A phenylalanine on a strand, touched by three residues of the starting binder, is the landmark of this site on YbeY, an endoribonuclease from the Parcubacteria group. Every structure and change in binding described here is a computer prediction, with nothing measured at the bench.

The target: MVFFDVLGLALLNMTEITNTCGAWYRRKRLDYLLDRVIEHTELKTYQVLLSVVFVKPQAIRKMNAHFRKKDTSTNILTFVLEKTARCVQAEIVLCPDVIRKESHSLRIPYTWHLERLWVHGLLHTAGVHHDTERSAQVMERLEQKILQRKW

The 90-residue minibinder, our first working design: MSRPRRVPVEVTLRLYRPEPSEEIPSRPLEKRARKTVRSREELERLVERLLAAARRMIEELGMQEVEVTVGGRTYRVKSTRPPPEIEASI

Structure prediction before any mutation:
């Protein structure tokens, strides 16, 4: 949904990526998966403004300690910064070193794990939760549908 | 040499989110465009329209600040709302 057209500066959905650690990712693939999350959730009724930040384990550990009171690194942190009647703003922080370590343990490709975590964070942005066994199953099925993968 | 009919002017919008902490090393959302103007009056009207749009972005999209750069001059419009309390999810 296009909300503002400011003199040819149409404010479509926007994603800004800050890569502080030389992370490998495919921008077009992440954008495609974002479009699929929007299509399958209530996000299609909002303008979606995203900030994505790739960081090293030390940086995400500090964030995790600050925001979640857990002094450990993690693979992802998702922040829903603001939600208005017309716009959802979110920030997704990803740690490729943790993601790669986990992908080895799970015996899946790095790119598969990154994409699943990406979709997972986007579903949080859409207000999808997994705090019960049922809601976790629903979220997992939606992730599989969006990624067109089963696990 | 005759006066140029249209002079190019670069416009940059930077949209700053309501960040809960300086610890997140994120960049503002950025949009660039090239416009043309034929006079100083036309440039001033362009700036006024961009600043009005910036105020609407703050009100309707919930941006914390919008920075408008036109022809090397920078203007800032800030929200008067306090930053929200934000929780992190995994």
């Amino acid at each position: 949904m296009v909300f503002f057209d400011v003199l040819g500066l149409a404010l479509l959905n926007m994603t800004e990526i800050t890569n502080t650690c030389g992370a490998w990712y495919r921008r077009k693939r992440l954008d495609y998966l974002l479009d699929r999350v929007i299509e399958h959730t209530e996000l299609k009724t909002y303008q979606v403004l995203l900030s994505v930040v790739f960081v090293k384990p030390q940086a995400i550990r500090k964030m995790n300690a600050h925001f979640r009171k857990k002094d450990t690194s993690t693979n992802i942190l998702t922040f829903v910064l603001e939600k208005t009647a017309r716009c959802v703003q979110a920030e997704i922080v990803l740690c490729p070193d943790v993601i790669r370590k986990e992908s080895h343990s799970l015996r899946i490709p790095y790119t598969w794990h990154l994409e699943r975590l990406w979709v997972h964070g986007l579903l949080h942005t859409a207000g999808v939760h997994h705090d019960t066994e049922r809601s976790a199953q629903v979220m997992e099925r939606l992730e599989q549908k969006i990624l067109q993968r089963k696990w | 040499m005759s006066r140029p009919r249209r002079v190019p002017v670069e416009v940059t919008l930077r949209l700053y989110r309501p960040e809960p902490s300086e610890e997140i090393p994120s960049r503002p959302l950025e949009k660039r465009a090239r416009k043309t103007v034929r006079s100083r009056e036309e440039l001033e009207r362009l700036v006024e329209r961009l600043l009005a749009a910036a105020r609407r972005m703050i009100e309707e999209l919930g941006m914390q600040e919008v920075e408008v750069t036109v022809g090397g001059r920078t203007y800032r419009v800030k929200s008067t709302r306090p930053p929200p309390e934000i929780e992190a999810s995994i």

All replacements are in the binder.

## Positions 15 and 88

What does p.Leu15His/p.Ala88Ser do? Strand residue Leu15 grazes target Leu11, while Ala88, in the tail, rests against target Phe67, Arg68 and Phe79.

The design ranks far lower. The binder shifts, His15 meets target Leu81, and Ser88 keeps only target Phe79. A hydroxyl may suit this largely aromatic patch poorly.

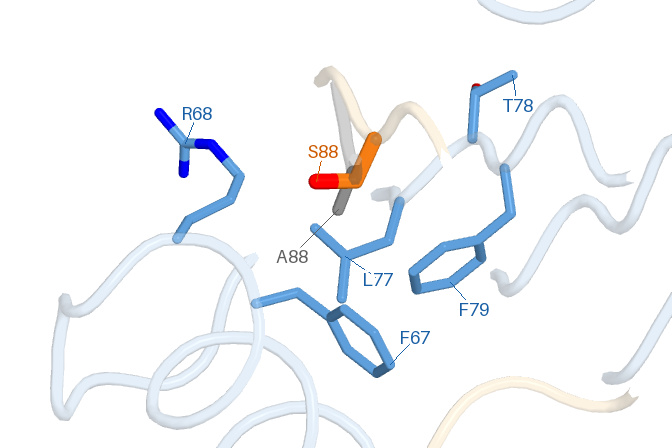
Position 88 in p.Ala88Ser near target Phe67, Arg68 and Phe79, with the old side chain gray, the new orange and the target blue. These views use one predicted model apiece and draw its polar contacts as dashes; the text counts only contacts that most of the models share.

## Positions 29 and 63

How does p.Leu29Lys/p.Met63Ile fare? Leu29, on the second strand, covers target Met14, Glu16 and Leu49; loop residue Met63 touches target Gln89.

It ranks lower. Lys29 hydrogen-bonds to the backbone of target Leu50 but leaves target Glu16, and Ile63 makes only glancing contact. The new bond may not repay the lost packing.

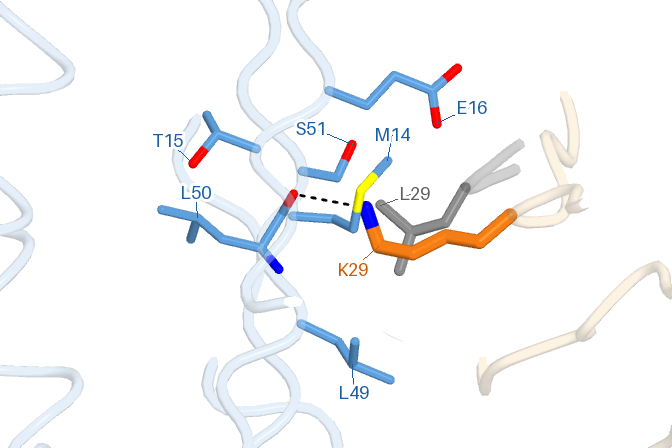
p.Leu29Lys beside target Met14, Glu16, Leu49 and Leu50.

## Positions 31 and 49

What about reversing two charges with p.Lys31Glu/p.Arg49Glu? Strand residue Lys31 brushes target Leu9 and Ala10, and Arg49, in the helix, leans on target Leu7.

This pair ranks lower. Glu31 lies against target Leu9 and Glu49 still reaches target Leu7. Carboxylates may be uncomfortable against leucines, though contacts also slip elsewhere.

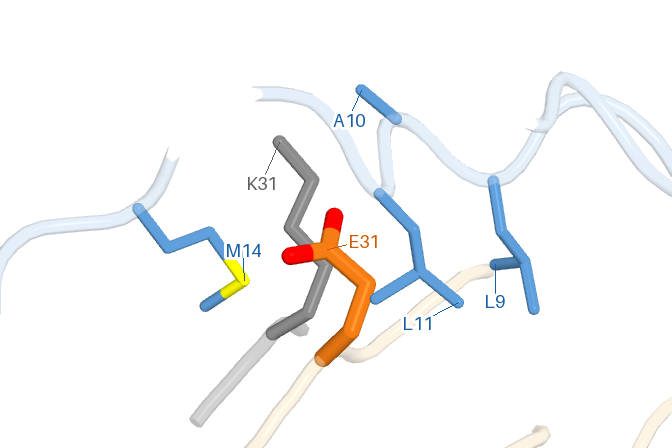
p.Lys31Glu beside target Leu9 and Ala10.

## Positions 32 and 87

Does p.Arg32Lys/p.Glu87Leu matter? Arg32 on the strand skims target Leu9, and Glu87 in the tail skims target Thr78, Phe79 and Val80.

A lower rank follows. Both new side chains remain peripheral, offering no local explanation, although binder Arg17 leaves target Ser51 and Leu81.

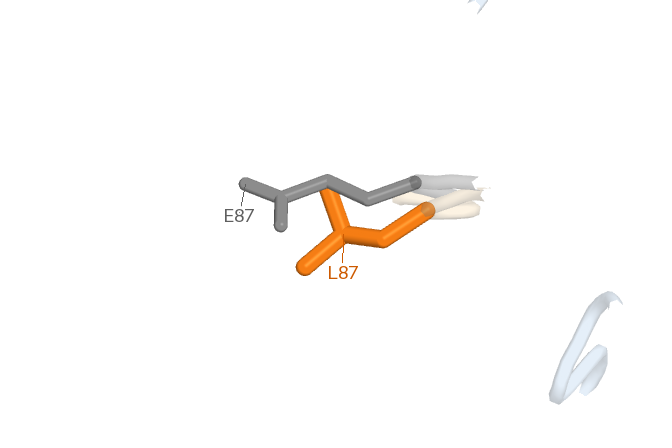
p.Glu87Leu, with no target residue near enough to draw.

## Positions 49 and 88

What do the leucines of p.Arg49Leu/p.Ala88Leu bring? Arg49 touches target Leu7, and Ala88 sits against target Phe67, Arg68 and Phe79.

The result ranks lower. Leu88 adds target Leu77, but Leu49 and its binder neighbor Leu50 lose target Leu7. That loss may outweigh the extra packing in the tail.

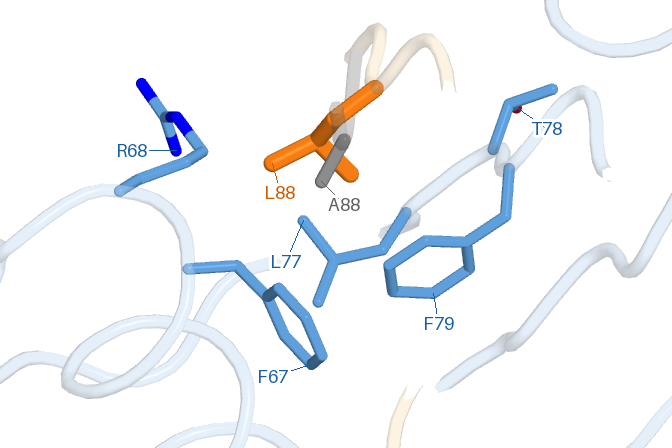
p.Ala88Leu among target Phe67, Arg68, Leu77 and Phe79.

## Positions 25 and 46

What comes of p.Pro25Val/p.Leu46Ile? Pro25, in the long loop, nestles against target Thr20, Val53 and Val55; helix residue Leu46 hardly reaches target Leu7.

Together they rank lower. Ile46 settles onto target Leu7, but Val25 loses the proline's partners and merely grazes target Thr18. The rigid ring probably helps seat the loop.

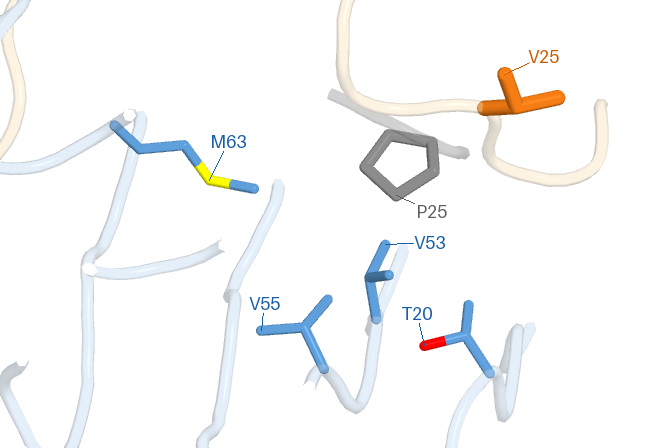
p.Pro25Val near target Thr20, Val53 and Val55.

## Positions 29 and 90

How does p.Leu29Phe/p.Ile90His compare? Leu29 lies on target Met14, Glu16 and Leu49. Terminal Ile90 touches target Arg68 and hydrogen-bonds through its backbone to target His120 and His124.

This ranks higher and becomes the working design. Phe29 extends to target Thr15 and Leu50. His90 keeps the old contacts, adding packing with target Ile76, hydrogen bonds to target Thr74 and Asn75, and a backbone bond to target His130. A broader ring on the strand and a polar ring at the tip could both contribute.

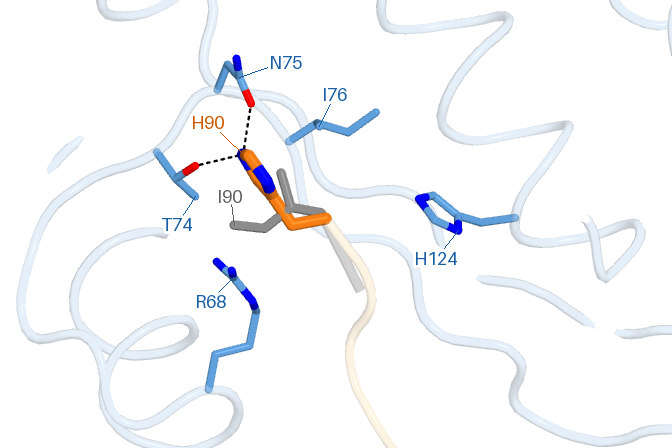
p.Ile90His among target Arg68, Thr74, Asn75, Ile76 and His124.

## Positions 49 and 89

What happens with p.Arg49Glu/p.Ser89Tyr? Arg49 leans on target Leu7, while Ser89 pairs backbones with target Thr78 and touches target His124.

The design ranks higher, and both replacements join the working design. Glu49 has no lasting target contact. Tyr89 keeps the serine's contacts and adds target Val80 and His129. Its ring plausibly fills empty space, though neither replacement is tested alone.

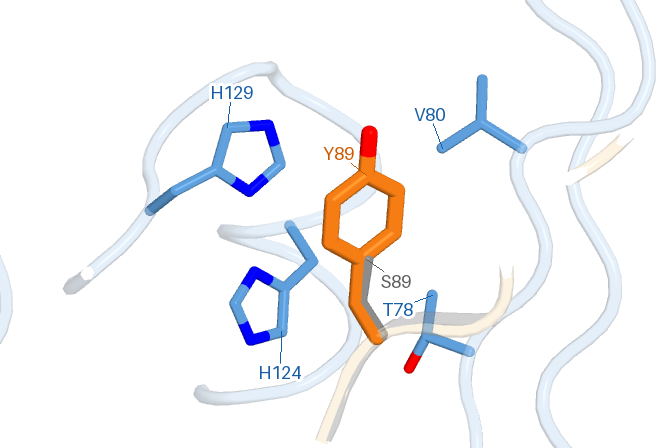
p.Ser89Tyr beside target Thr78, Val80, His124 and His129.

## Positions 29 and 89

What is the effect of p.Phe29Leu/p.Tyr89Phe? Phe29 spans target Met14, Glu16, Leu49 and Leu50; Tyr89 contacts target Thr78, Val80, His124 and His129.

The rank is far lower. Leu29 loses target Leu50, Phe89 keeps the tyrosine's partners, and binder Arg17 loses a salt bridge to target Glu91. The smaller side chain or missing hydroxyl may matter, but the local contacts hardly explain so large a drop.

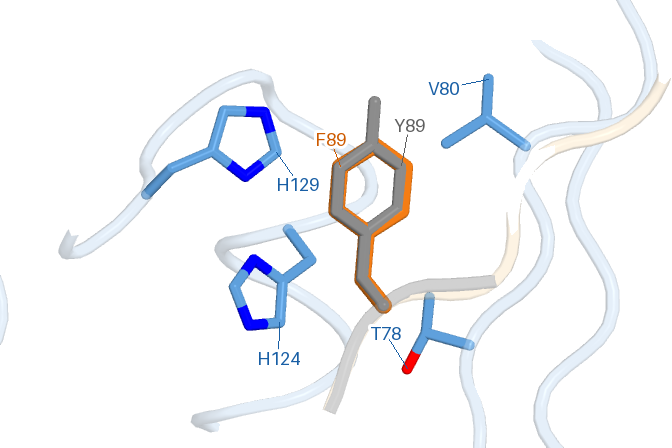
p.Tyr89Phe beside target Val80, His124 and His129.

## Positions 20 and 27

How does the long loop take p.Pro20Gly/p.Arg27His? Pro20 sits against target Phe67, Phe79 and Leu81. Arg27 forms a salt bridge with target Glu16 and a backbone hydrogen bond to target Thr18.

It ranks lower. Gly20 makes no stable contact, and His27 only rests on target Thr18. Lost hydrophobic packing, lost charge pairing and a floppier loop are all plausible costs.

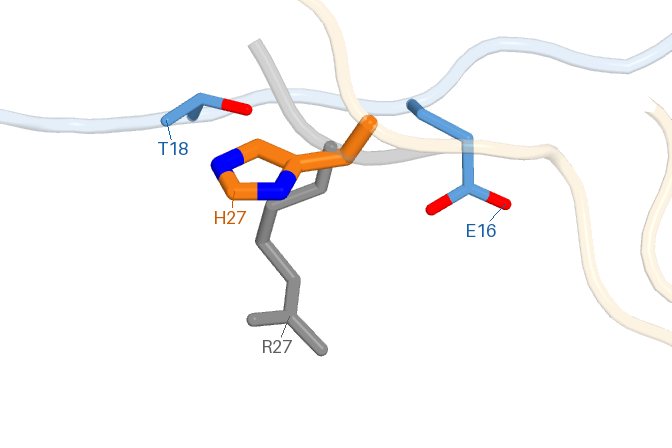
p.Arg27His beside target Glu16 and Thr18.

## Positions 28 and 89

Where does p.Pro28Asn/p.Tyr89Leu land? Loop residue Pro28 grazes target Glu16, and Tyr89 lies against target Val80, His124 and His129.

It ranks far lower. Asn28 stays peripheral, while Leu89 holds target Thr78 and His124 but loses Val80 and His129. Shorter reach may contribute, although the Phe89 design keeps those contacts and also drops.

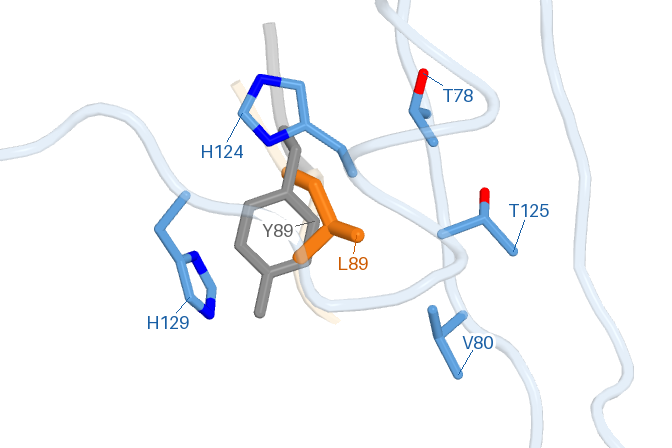
p.Tyr89Leu near target Thr78, Val80, His124 and His129.

## Positions 19 and 57

What follows from p.Glu19Gly/p.Met57Gln? Loop residue Glu19 sits near the like-charged target Glu91, and Met57 reaches from the helix to target Phe4 and Leu9.

This design ranks far lower. Neither new residue holds a target contact. Any relief from repulsion seems outweighed, perhaps because glutamine abandons a hydrophobic patch or glycine loosens the loop.

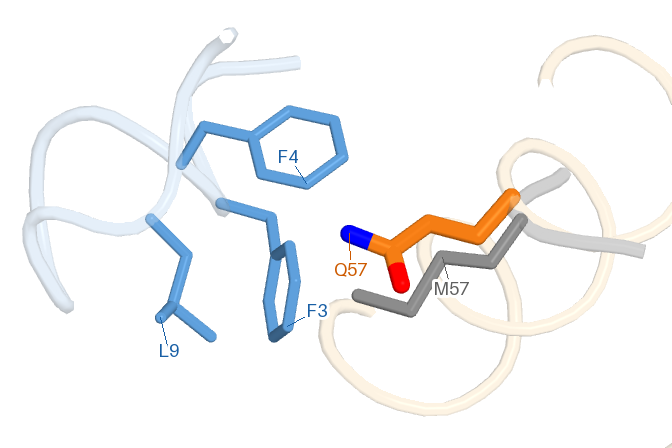
p.Met57Gln near target Phe3, Phe4 and Leu9.

## Positions 19 and 29

What does p.Glu19Asp/p.Phe29Tyr change? Glu19 neighbors target Glu91, and Phe29 covers target Met14, Glu16, Leu49 and Leu50.

The pair ranks lower. Asp19 stays near the target's acid, while Tyr29 keeps the packing and hydrogen-bonds to the backbone of target Leu49 and Leu50. As with Lys29, bonding here may not repay stripping water from a polar group.

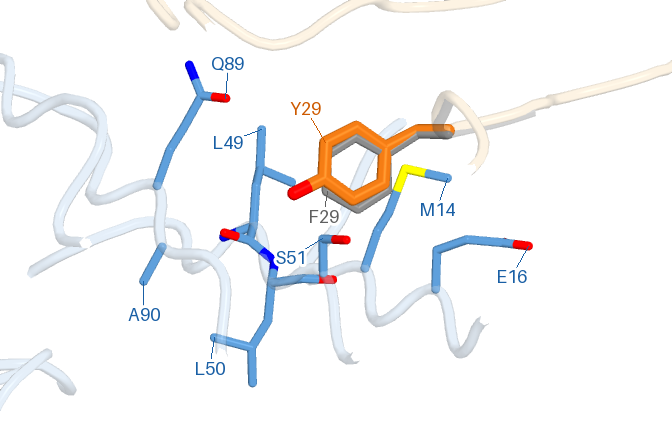
p.Phe29Tyr beside target Met14, Glu16, Leu49 and Leu50.

## Positions 18 and 24

How about p.Pro18Thr/p.Ile24Val in the long loop? Pro18 touches target Leu81, and Ile24 contacts target Met63 and Phe79.

The design ranks far lower. Thr18 keeps its partner, but Val24 moves to target Phe67, which binder Pro20 loses. The loop appears to resettle less favorably.

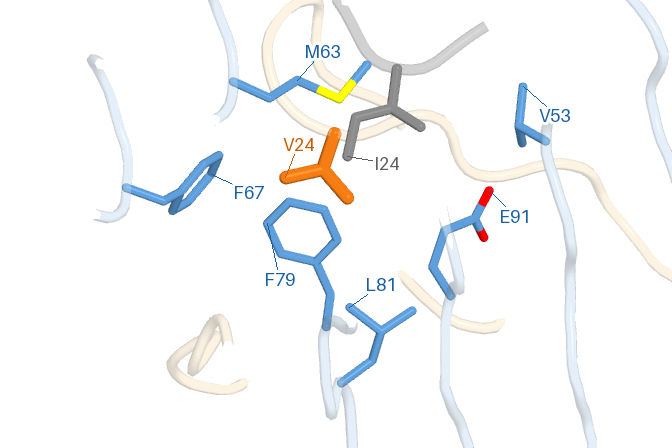
p.Ile24Val near target Met63, Phe67 and Phe79.

## Positions 83 and 87

Does the tail respond to p.Pro83Leu/p.Glu87Arg? Pro83 has no persistent target contact, and Glu87 skims target Thr78, Phe79 and Val80.

The rank is about level, so the working design stays. Both new residues are equally detached, which probably explains the indifference.

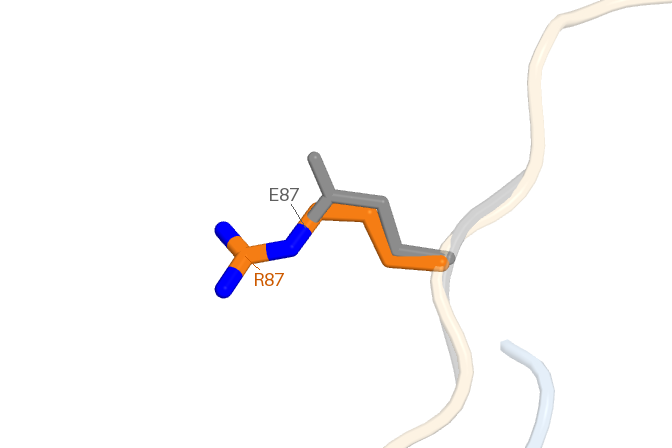
p.Glu87Arg, with no target residue close enough to show.

## What the target wants

The best design carries p.Leu29Phe/p.Arg49Glu/p.Ser89Tyr/p.Ile90His and ranks far higher than the start, with a confidently predicted interface: MSRPRRVPVEVTLRLYRPEPSEEIPSRPFEKRARKTVRSREELERLVEELLAAARRMIEELGMQEVEVTVGGRTYRVKSTRPPPEIEAYH

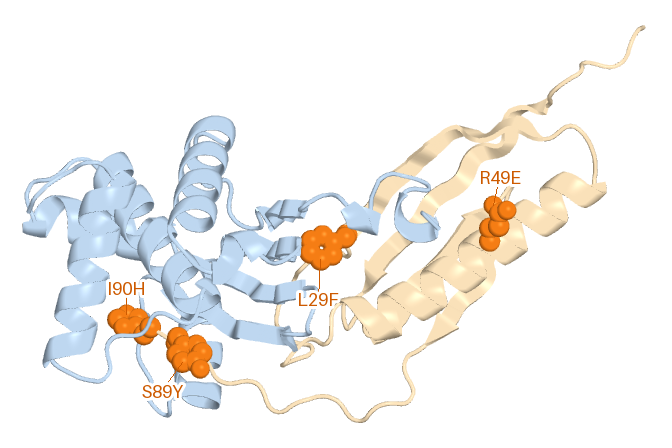
The final complex, with the target pale blue, the binder pale orange and the changed side chains as orange spheres.

Replacements came in pairs, so individual preferences are inferred. The predictions favor a tail that pairs backbones with target Thr78, with tyrosine at binder position 89 against target Val80, His124 and His129, and histidine at 90 bonding to target Thr74 and Asn75. Binder position 88 does best as alanine, and 29 as phenylalanine across target Met14, Leu49 and Leu50.

They also favor keeping binder Pro20, Ile24 and Pro25 on the hydrophobic surface around target Phe79 and Val53, binder Arg27 opposite target Glu16, and binder Met57 against target Phe4 and Leu9. The changes to avoid are polar groups at binder positions 29, 57 and 88, exchanging Tyr89 for phenylalanine or leucine, and replacing the long loop's prolines.